# Editing a minibinder against a HIT family protein

The starting design is a 78-residue helical minibinder that lays its second and third helices against the N-terminal stretch of its target, a HIT family protein.

Target: MSNPTALNFGFPRTKVAETDLWVVLVRPKQPTFGSLVLICKEPARSLAELSVEAYADLQQAVQQIEAMLRAVVDHQKINYLALMMVDPDVHFHVIPRYEGVREHEGRVFRDAGWPAVPNLAETVELDMDAASRLADHLRKQWRGASA

Starting design: NKKDSKKERKTKKRLRKFLRKLAKDSPELKESADIILESIEEGYSSRDILEAIAFAVRYFPKEKKEFEELFAEELAAM

Predicted structure:
Amino acid sequence: MSNPTALNFGFPRTKVAETDLWVVLVRPKQPTFGSLVLICKEPARSLAELSVEAYADLQQAVQQIEAMLRAVVDHQKINYLALMMVDPDVHFHVIPRYEGVREHEGRVFRDAGWPAVPNLAETVELDMDAASRLADHLRKQWRGASA
Amino acid sequence: NKKDSKKERKTKKRLRKFLRKLAKDSPELKESADIILESIEEGYSSRDILEAIAFAVRYFPKEKKEFEELFAEELAAM
């Protein structure tokens, strides 16, 4: 399995960070500010196929993601959606949730679904340059090791 | 990219050739190879393309070895 999912989400230009078994990308179509795709590096097509090691490493990845997003987005909630309807490799859409708006680089990001389920169809679409700049911005708040 | 150096254009030419061979010879890698080929035409750097290929072939020992041998100098510079 070659994992085309990460490539479809603009890897490596969209990459925020990696752990041993996960890749964290900016989601180019942003339902909310700071929306990410968290992709497993293992060749798995369902959550049941993930190794114990991947689940253990997931704990590290989500701790880092939540600290990073709190610092940059000031979200009230985070939603993790494991859908795999189109892109087959195991991944989560990571969707920060908040009331009101967030602004970044002259763009306004509203959580259209707040306080209900996220509306993945209503997005601010970032071109690759904008997505890469957001990835760089987020990476500044990432801590790759426990410190 | 229209602003690529001569060296960068040569590297991208070699990368396209490898990716076309990969798409032709390795059915499980065809989709990834095609996506990466599009990225070259959209102006991704050769460094980005090398990283994308390394990721795509990581579980394919034959193709990984071939890639690493063909691009050893470029990969060592990363």

On the binder's helix 2, S32 hydrogen-bonds to target S2, while I35 and I36 rest against target L7. Loop residue Y44 meets target R13 and M128. On helix 3, E51 forms a salt bridge with target K15, and F55 covers target N3, A6, F11 and V23.

Every structure and effect on binding here comes from prediction, not measurement. Edits always name binder residues, and each variant is compared with the template, the best design up to that point.

## A52F

Binder A52 grazes target L7, F11 and P12. Is phenylalanine here predicted to compromise binding?

Yes, severely. The model finds no convincing way to dock the variant. Alanine probably occupies a tight space where an aromatic ring cannot fit.

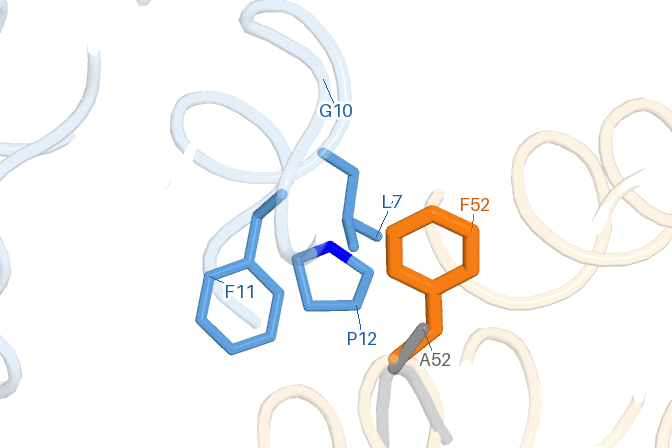
A52F near target L7, F11 and P12; in the close-ups, old side chains are gray, new ones orange and target residues blue. Only one of the repeated predictions is pictured each time, with dashes for its possible hydrogen bonds; the text follows the consensus of the predictions, so the two can differ.

## L29N/E51D/A52G

Binder L29 touches target S2, E51 lies on target F11 and P12 while pairing with K15, and A52 sits next door. Is this variant predicted to bind more tightly than the template?

No, much less tightly, and again without a reliable pose. Aspartate may be too short for the salt bridge, and glycine can loosen a helix, but the three edits cannot be separated.

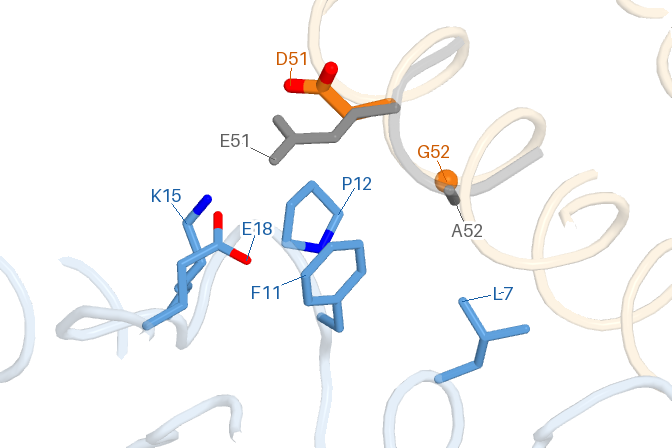
E51D and A52G beside target L7, F11, P12 and K15.

## E28D/F60H

Binder E28 brushes target S2, and F60 rests on target M1 and S2. Would you class predicted binding as increased, decreased or unchanged?

Increased, and this becomes the template. D28 still only brushes the target, and H60 makes no lasting contact. The binder shifts, with E31 and the S32 backbone now hydrogen-bonding to target N3, while S32 lets go of target S2. The edited residues' own contacts do not explain the gain.

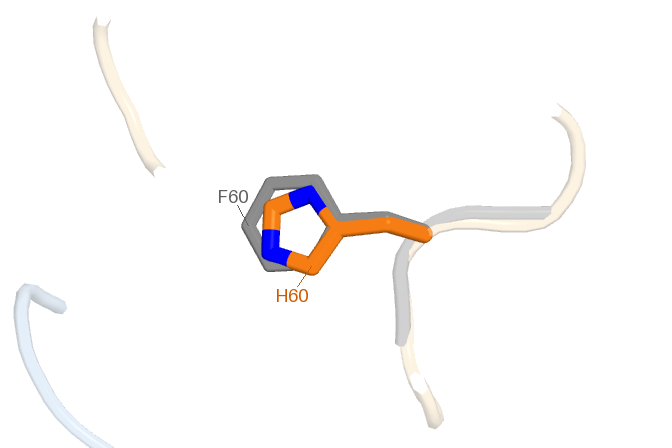
F60H, with the old binder overlaid and no target residue near enough to draw.

## Y44F/F55Y

In the new template, binder Y44 touches target P12 and R13, and F55 touches target P4, A6, V23 and K41. One loses a hydroxyl and the other gains one. Is predicted binding worse or better?

Much worse. F44 adds target M128, and Y55 trades target V23 and K41 for L7 and F11. Binder salt bridges from R47 to target E18 and from E51 to target K41 disappear. The new hydroxyl may suit this largely nonpolar patch poorly, though neither edit is tested alone.

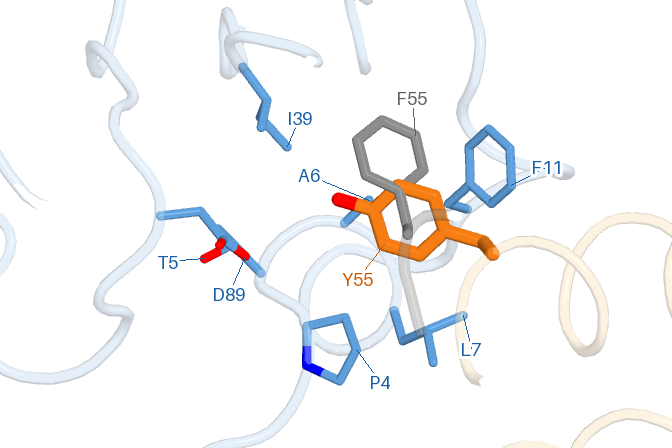
F55Y among target P4, A6, L7 and F11.

## S39E/E51D/A52K

Binder S39 touches target P12. E51 and A52 both meet target F11, with E51 also pairing with target K15 and K41. Should we expect these edits to compromise binding?

Yes, badly: no credible complex emerges. Lysine may crowd position 52, as phenylalanine seemed to, although the other edits could contribute.

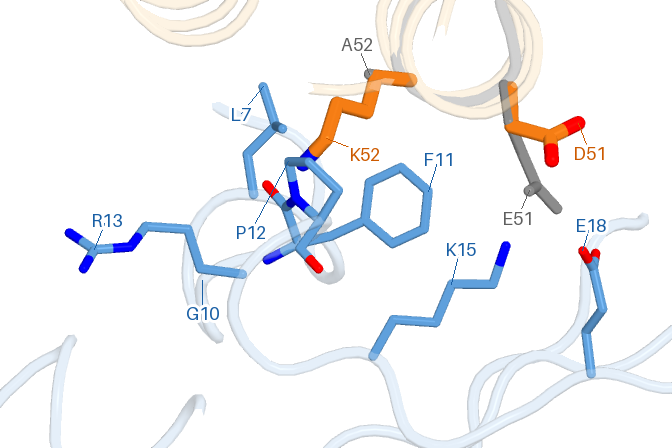
E51D and A52K overlaid on the template's pose, near target F11, P12 and K15.

## Y44W

Binder Y44 lies against target P12 and R13. Does tryptophan give tighter predicted binding than the template has?

Yes, tighter, and the edit is kept. W44 spreads over target G10, F11, R13 and M128. The pose shifts, returning binder E31 to target P4 and S32 to target S2. With only one edit, the credit is clear, and the broader ring probably helps by covering more surface.

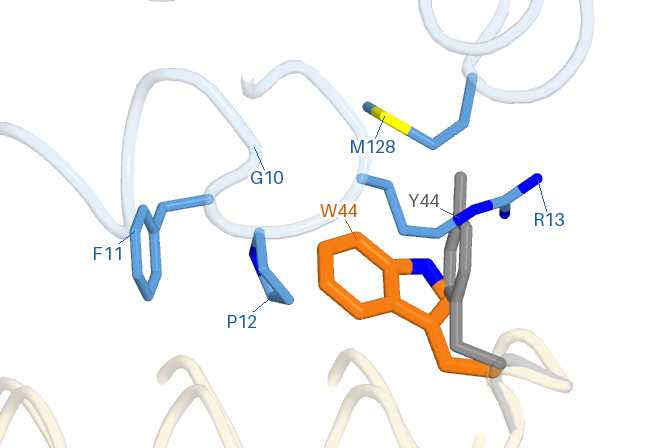
Y44W, with the old binder overlaid, beside target G10, F11, R13 and M128.

## F55R/Y59F

Binder F55 now covers target N3, A6, F11 and V23, while Y59 leans on target K41 and P43. Does modelled binding rise, fall or hold?

It falls sharply, leaving no trustworthy pose. Putting a charge against a mostly nonpolar patch is the likelier cause, but losing the Y59 hydroxyl may also matter.

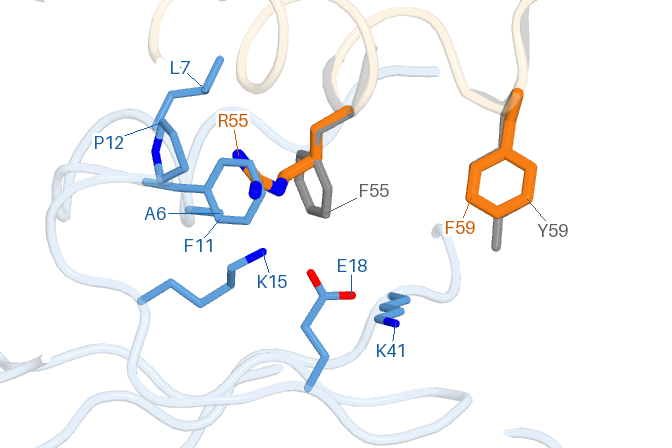
F55R and Y59F overlaid on the template's pose, near target A6, F11 and K41.

## I53V

Binder I53, on helix 3, has no persistent contact with the target. Is predicted binding worse or better with valine?

Neither; it is about the same, and the template stays. V53 also stays clear of the target, so trimming one methyl group presumably costs little.

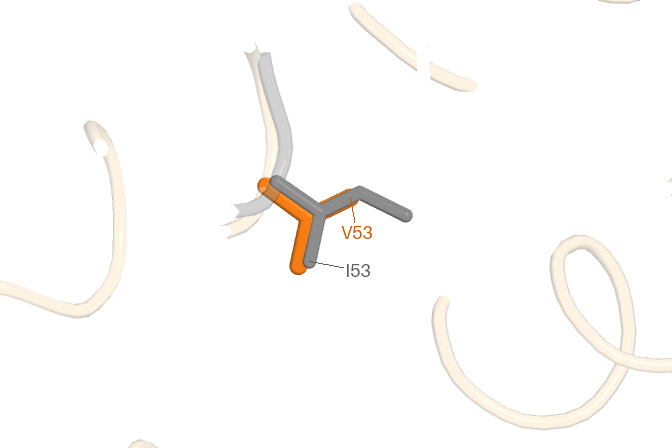
I53V, with no target residue near enough to draw.

## E31V

Binder E31 rests on target P4. Is valine expected to compromise binding?

No, predicted binding is essentially intact, though the edit is not adopted. V31 meets the same proline, suggesting that this contact needs carbon atoms more than a charge.

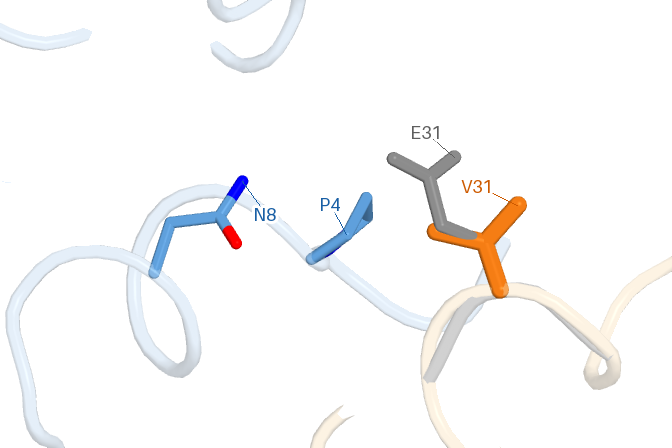
E31V beside target P4 and N8.

## E51T/H60S

Binder E51 lies across target F11 and P12 and pairs with K15. In the current pose, H60 touches target M1 and S2 and hydrogen-bonds to the M1 backbone. Should this variant bind more tightly than the template?

No, it is predicted to bind far less tightly. T51 keeps only target F11, S60 loses touch, and the pose shifts, taking binder I35 off target L7. Threonine offers neither glutamate's reach nor its charge, but either edit could be responsible.

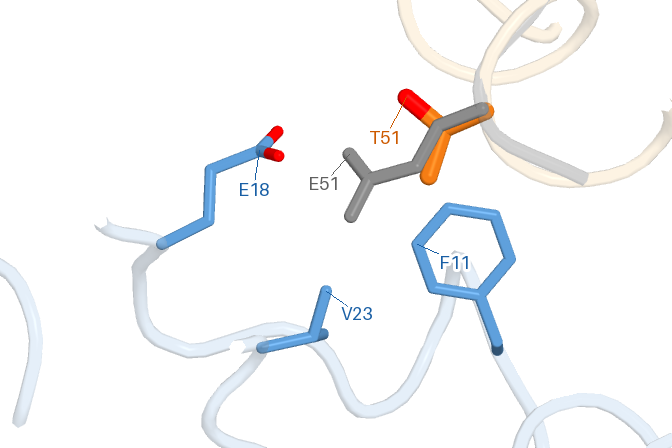
E51T, with the old binder overlaid, near target F11, E18 and V23.

## L29M/A56K

Binder L29 just reaches target S2, and A56 just reaches target S2 and L7. How would you classify the predicted effect on binding?

Greatly decreased. M29 changes little, and K56 gains a hydrogen bond to target S2. Yet binder I35 loses target L7, D48 loses target R13, and F55 loses target N3. The long lysine may disturb packing worth more than its new bond.

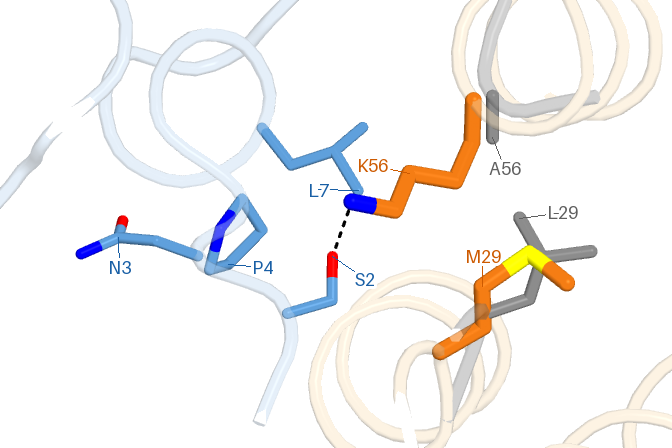
A56K and L29M near target S2, N3 and L7.

## I36M/F55V

Binder I36 sits against target L7, and F55 spans target N3, A6, F11 and V23. Is modelled binding worse or better?

Far worse. M36 keeps its contact, but V55 reaches only target F11, and binder H60 loses its bond to target M1. Valine is probably too small for the patch, although I36M may share the blame.

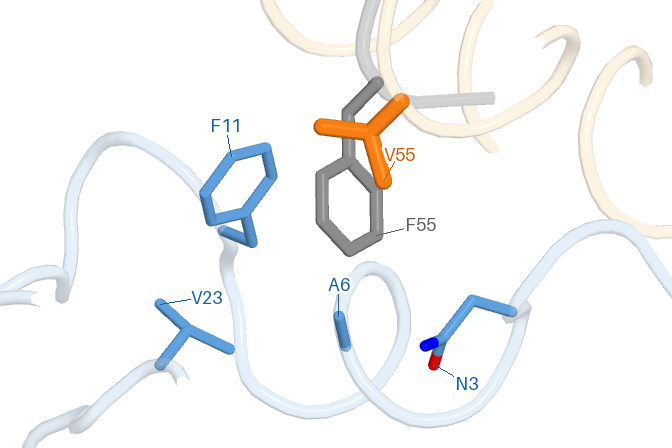
F55V facing target N3, A6, F11 and V23.

## A52G/Y59K

Binder A52 lightly touches target L7, F11 and P12, and Y59 lies against target K41 and P43. Does this pair compromise predicted binding?

Yes, it weakens it. G52 keeps the same faint contacts, whereas K59 leaves target P43 and only skims K41. Replacing a flat ring with a positive charge beside a lysine could hurt, as could glycine in a helix.

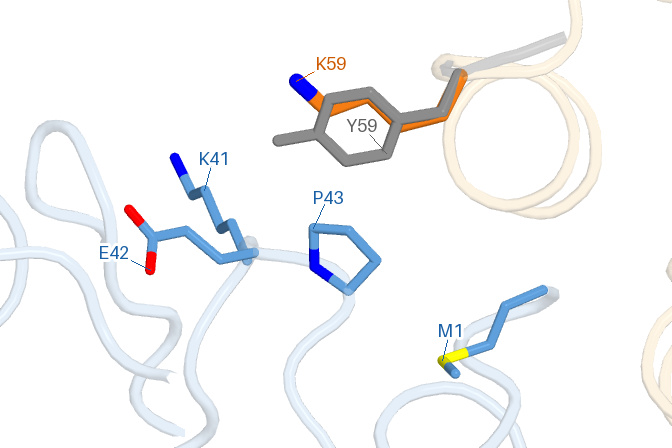
Y59K near target K41, E42 and P43.

## K2A/S39R/F55W

Binder K2 and S39 make no sustained target contact in this template, while F55 covers target N3, A6, F11 and V23. Is the variant predicted to bind more tightly?

Yes, and all three edits carry forward. W55 keeps the old contacts, adds target L7 and K41, and hydrogen-bonds to the target's N3 backbone. R39 bonds to the target's L7 backbone, while binder A2 stays off the interface. Tryptophan and arginine both plausibly help by reaching backbone atoms, but their shares are unknown.

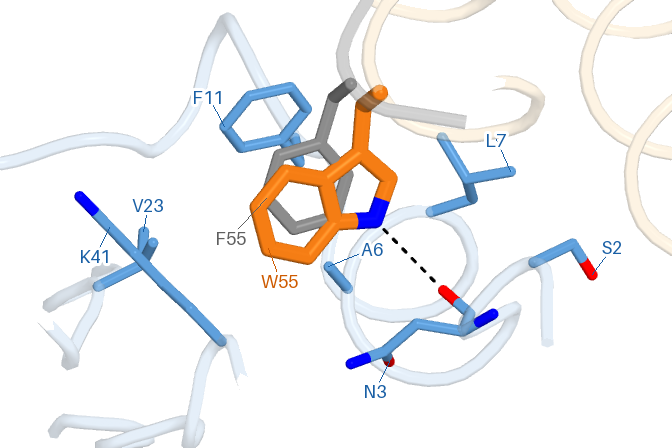
F55W among target N3, A6, L7, F11, V23 and K41.

## R39K/R58E

Binder R39 and R58 hydrogen-bond to the target backbone, at L7 and K41 respectively. Is predicted binding increased, decreased or unchanged?

Decreased. K39 merely grazes target L7, and E58 loses contact. Lysine keeps the charge but lacks arginine's reach and broad hydrogen-bonding group. This variant alone cannot say which loss matters.

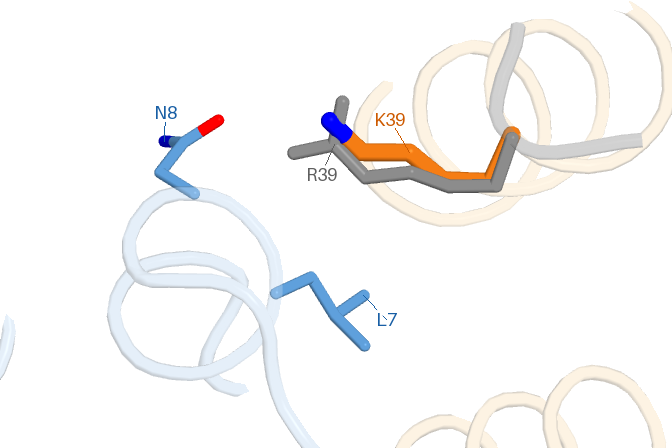
R39K beside target L7 and N8.

## S32W/A56P

Binder S32 hydrogen-bonds to target S2, and A56 sits at the edge of target S2 and L7. Do you expect worse or better binding?

The prediction is much worse. W32 settles on target N3, P4 and L7 without the serine's bond, P56 skims only target S2, and binder W44 loses target G10, F11 and M128. The bulky ring may displace the binder, or proline may distort helix 3.

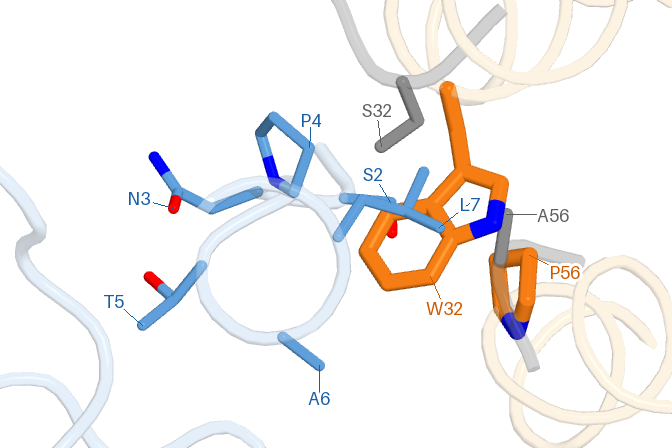
S32W and A56P along target S2 through L7.

## R58E/A77E

Binder R58 bonds to the target's K41 backbone, while A77, on helix 4, makes no steady contact. Is predicted binding compromised?

No, it holds about level, and the template is unchanged. Neither glutamate engages the target, and binder Y59 also loses a bond to the target's K41 backbone. Unless A77E compensates, R58 is dispensable, which points to R39K as the costly edit in R39K/R58E.

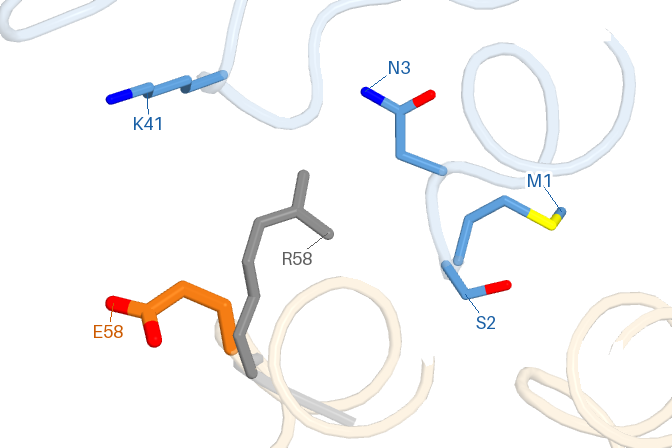
R58E near target M1, N3 and K41.

## L29H/E31M/A56P

Binder L29 touches target S2, E31 touches target P4, and A56 brushes target S2 and L7. Is this variant modelled to bind more tightly than the template?

No, less tightly. M31 keeps target P4 and P56 keeps its light contacts, but H29 only skims target S2, and binder W55 loses target L7. Proline might unsettle the neighboring tryptophan, though the edits are not separated.

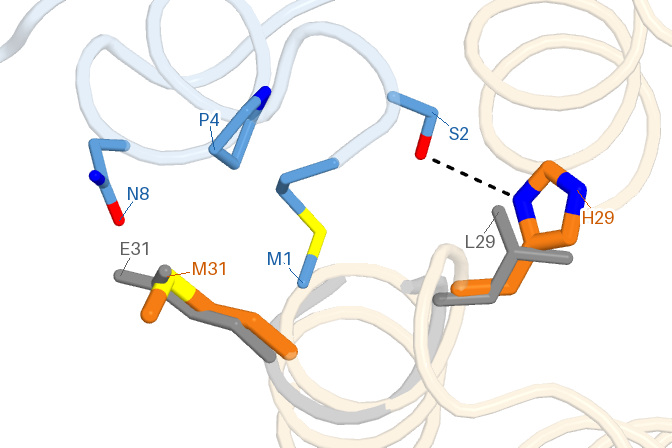
E31M and L29H near target S2 and P4.

## W44Y/W55F

Binder W44 covers target G10 through R13 and M128, while W55 spans the patch around target F11 and bonds to the N3 backbone. With the starting residues restored, does predicted binding increase, decrease or stay put?

It decreases. Y44 retains only target R13, and F55 keeps target A6, F11 and V23 without the hydrogen bond. The smaller rings apparently cover too little, consistent with the earlier gain from Y44W alone.

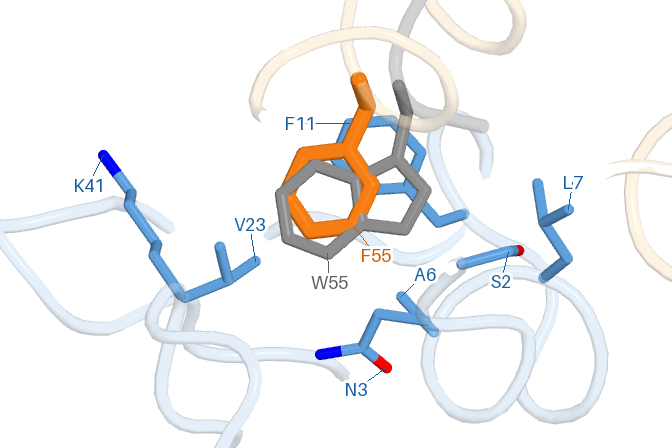
W55F among target N3, A6, L7, F11 and V23.

## The final design

The best design carries K2A/E28D/S39R/Y44W/F55W/F60H. Its interface is confidently modelled, and its predicted binding is far better than the starting design's.

Final design: NAKDSKKERKTKKRLRKFLRKLAKDSPDLKESADIILERIEEGWSSRDILEAIAWAVRYHPKEKKEFEELFAEELAAM

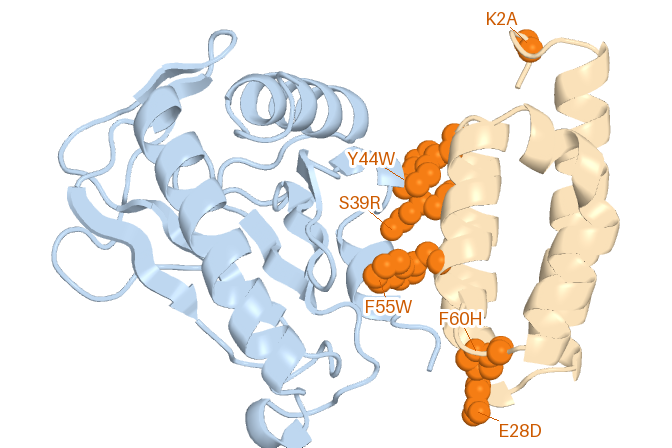
The final complex, with the target pale blue, the binder pale orange and side chains that differ from the start as orange spheres.

## What this target wants

The predictions favor broad aromatic rings on either side of target F11: tryptophan at binder position 44, reaching target R13 and M128, and at 55, covering target A6, L7 and V23 while bonding to the N3 backbone. They also favor arginine at 39 for the target's L7 backbone, glutamate at 51 for target K15, and serine at 32 for target S2. Binder I35 and I36 supply nonpolar packing on target L7, with Y59 and H60 at the rim. Of these preferences, only W44 rests on a single edit.

Alanine appears best left at binder positions 52 and 56, since every variant replacing either one loses predicted binding. The predictions argue against bulk at 52, lysine or proline at 56, a shorter side chain at 51, and valine, arginine or tyrosine at 55, though most of these were tried alongside other edits. Positions 31, 53 and probably 58 tolerate the changes tried, without any predicted gain.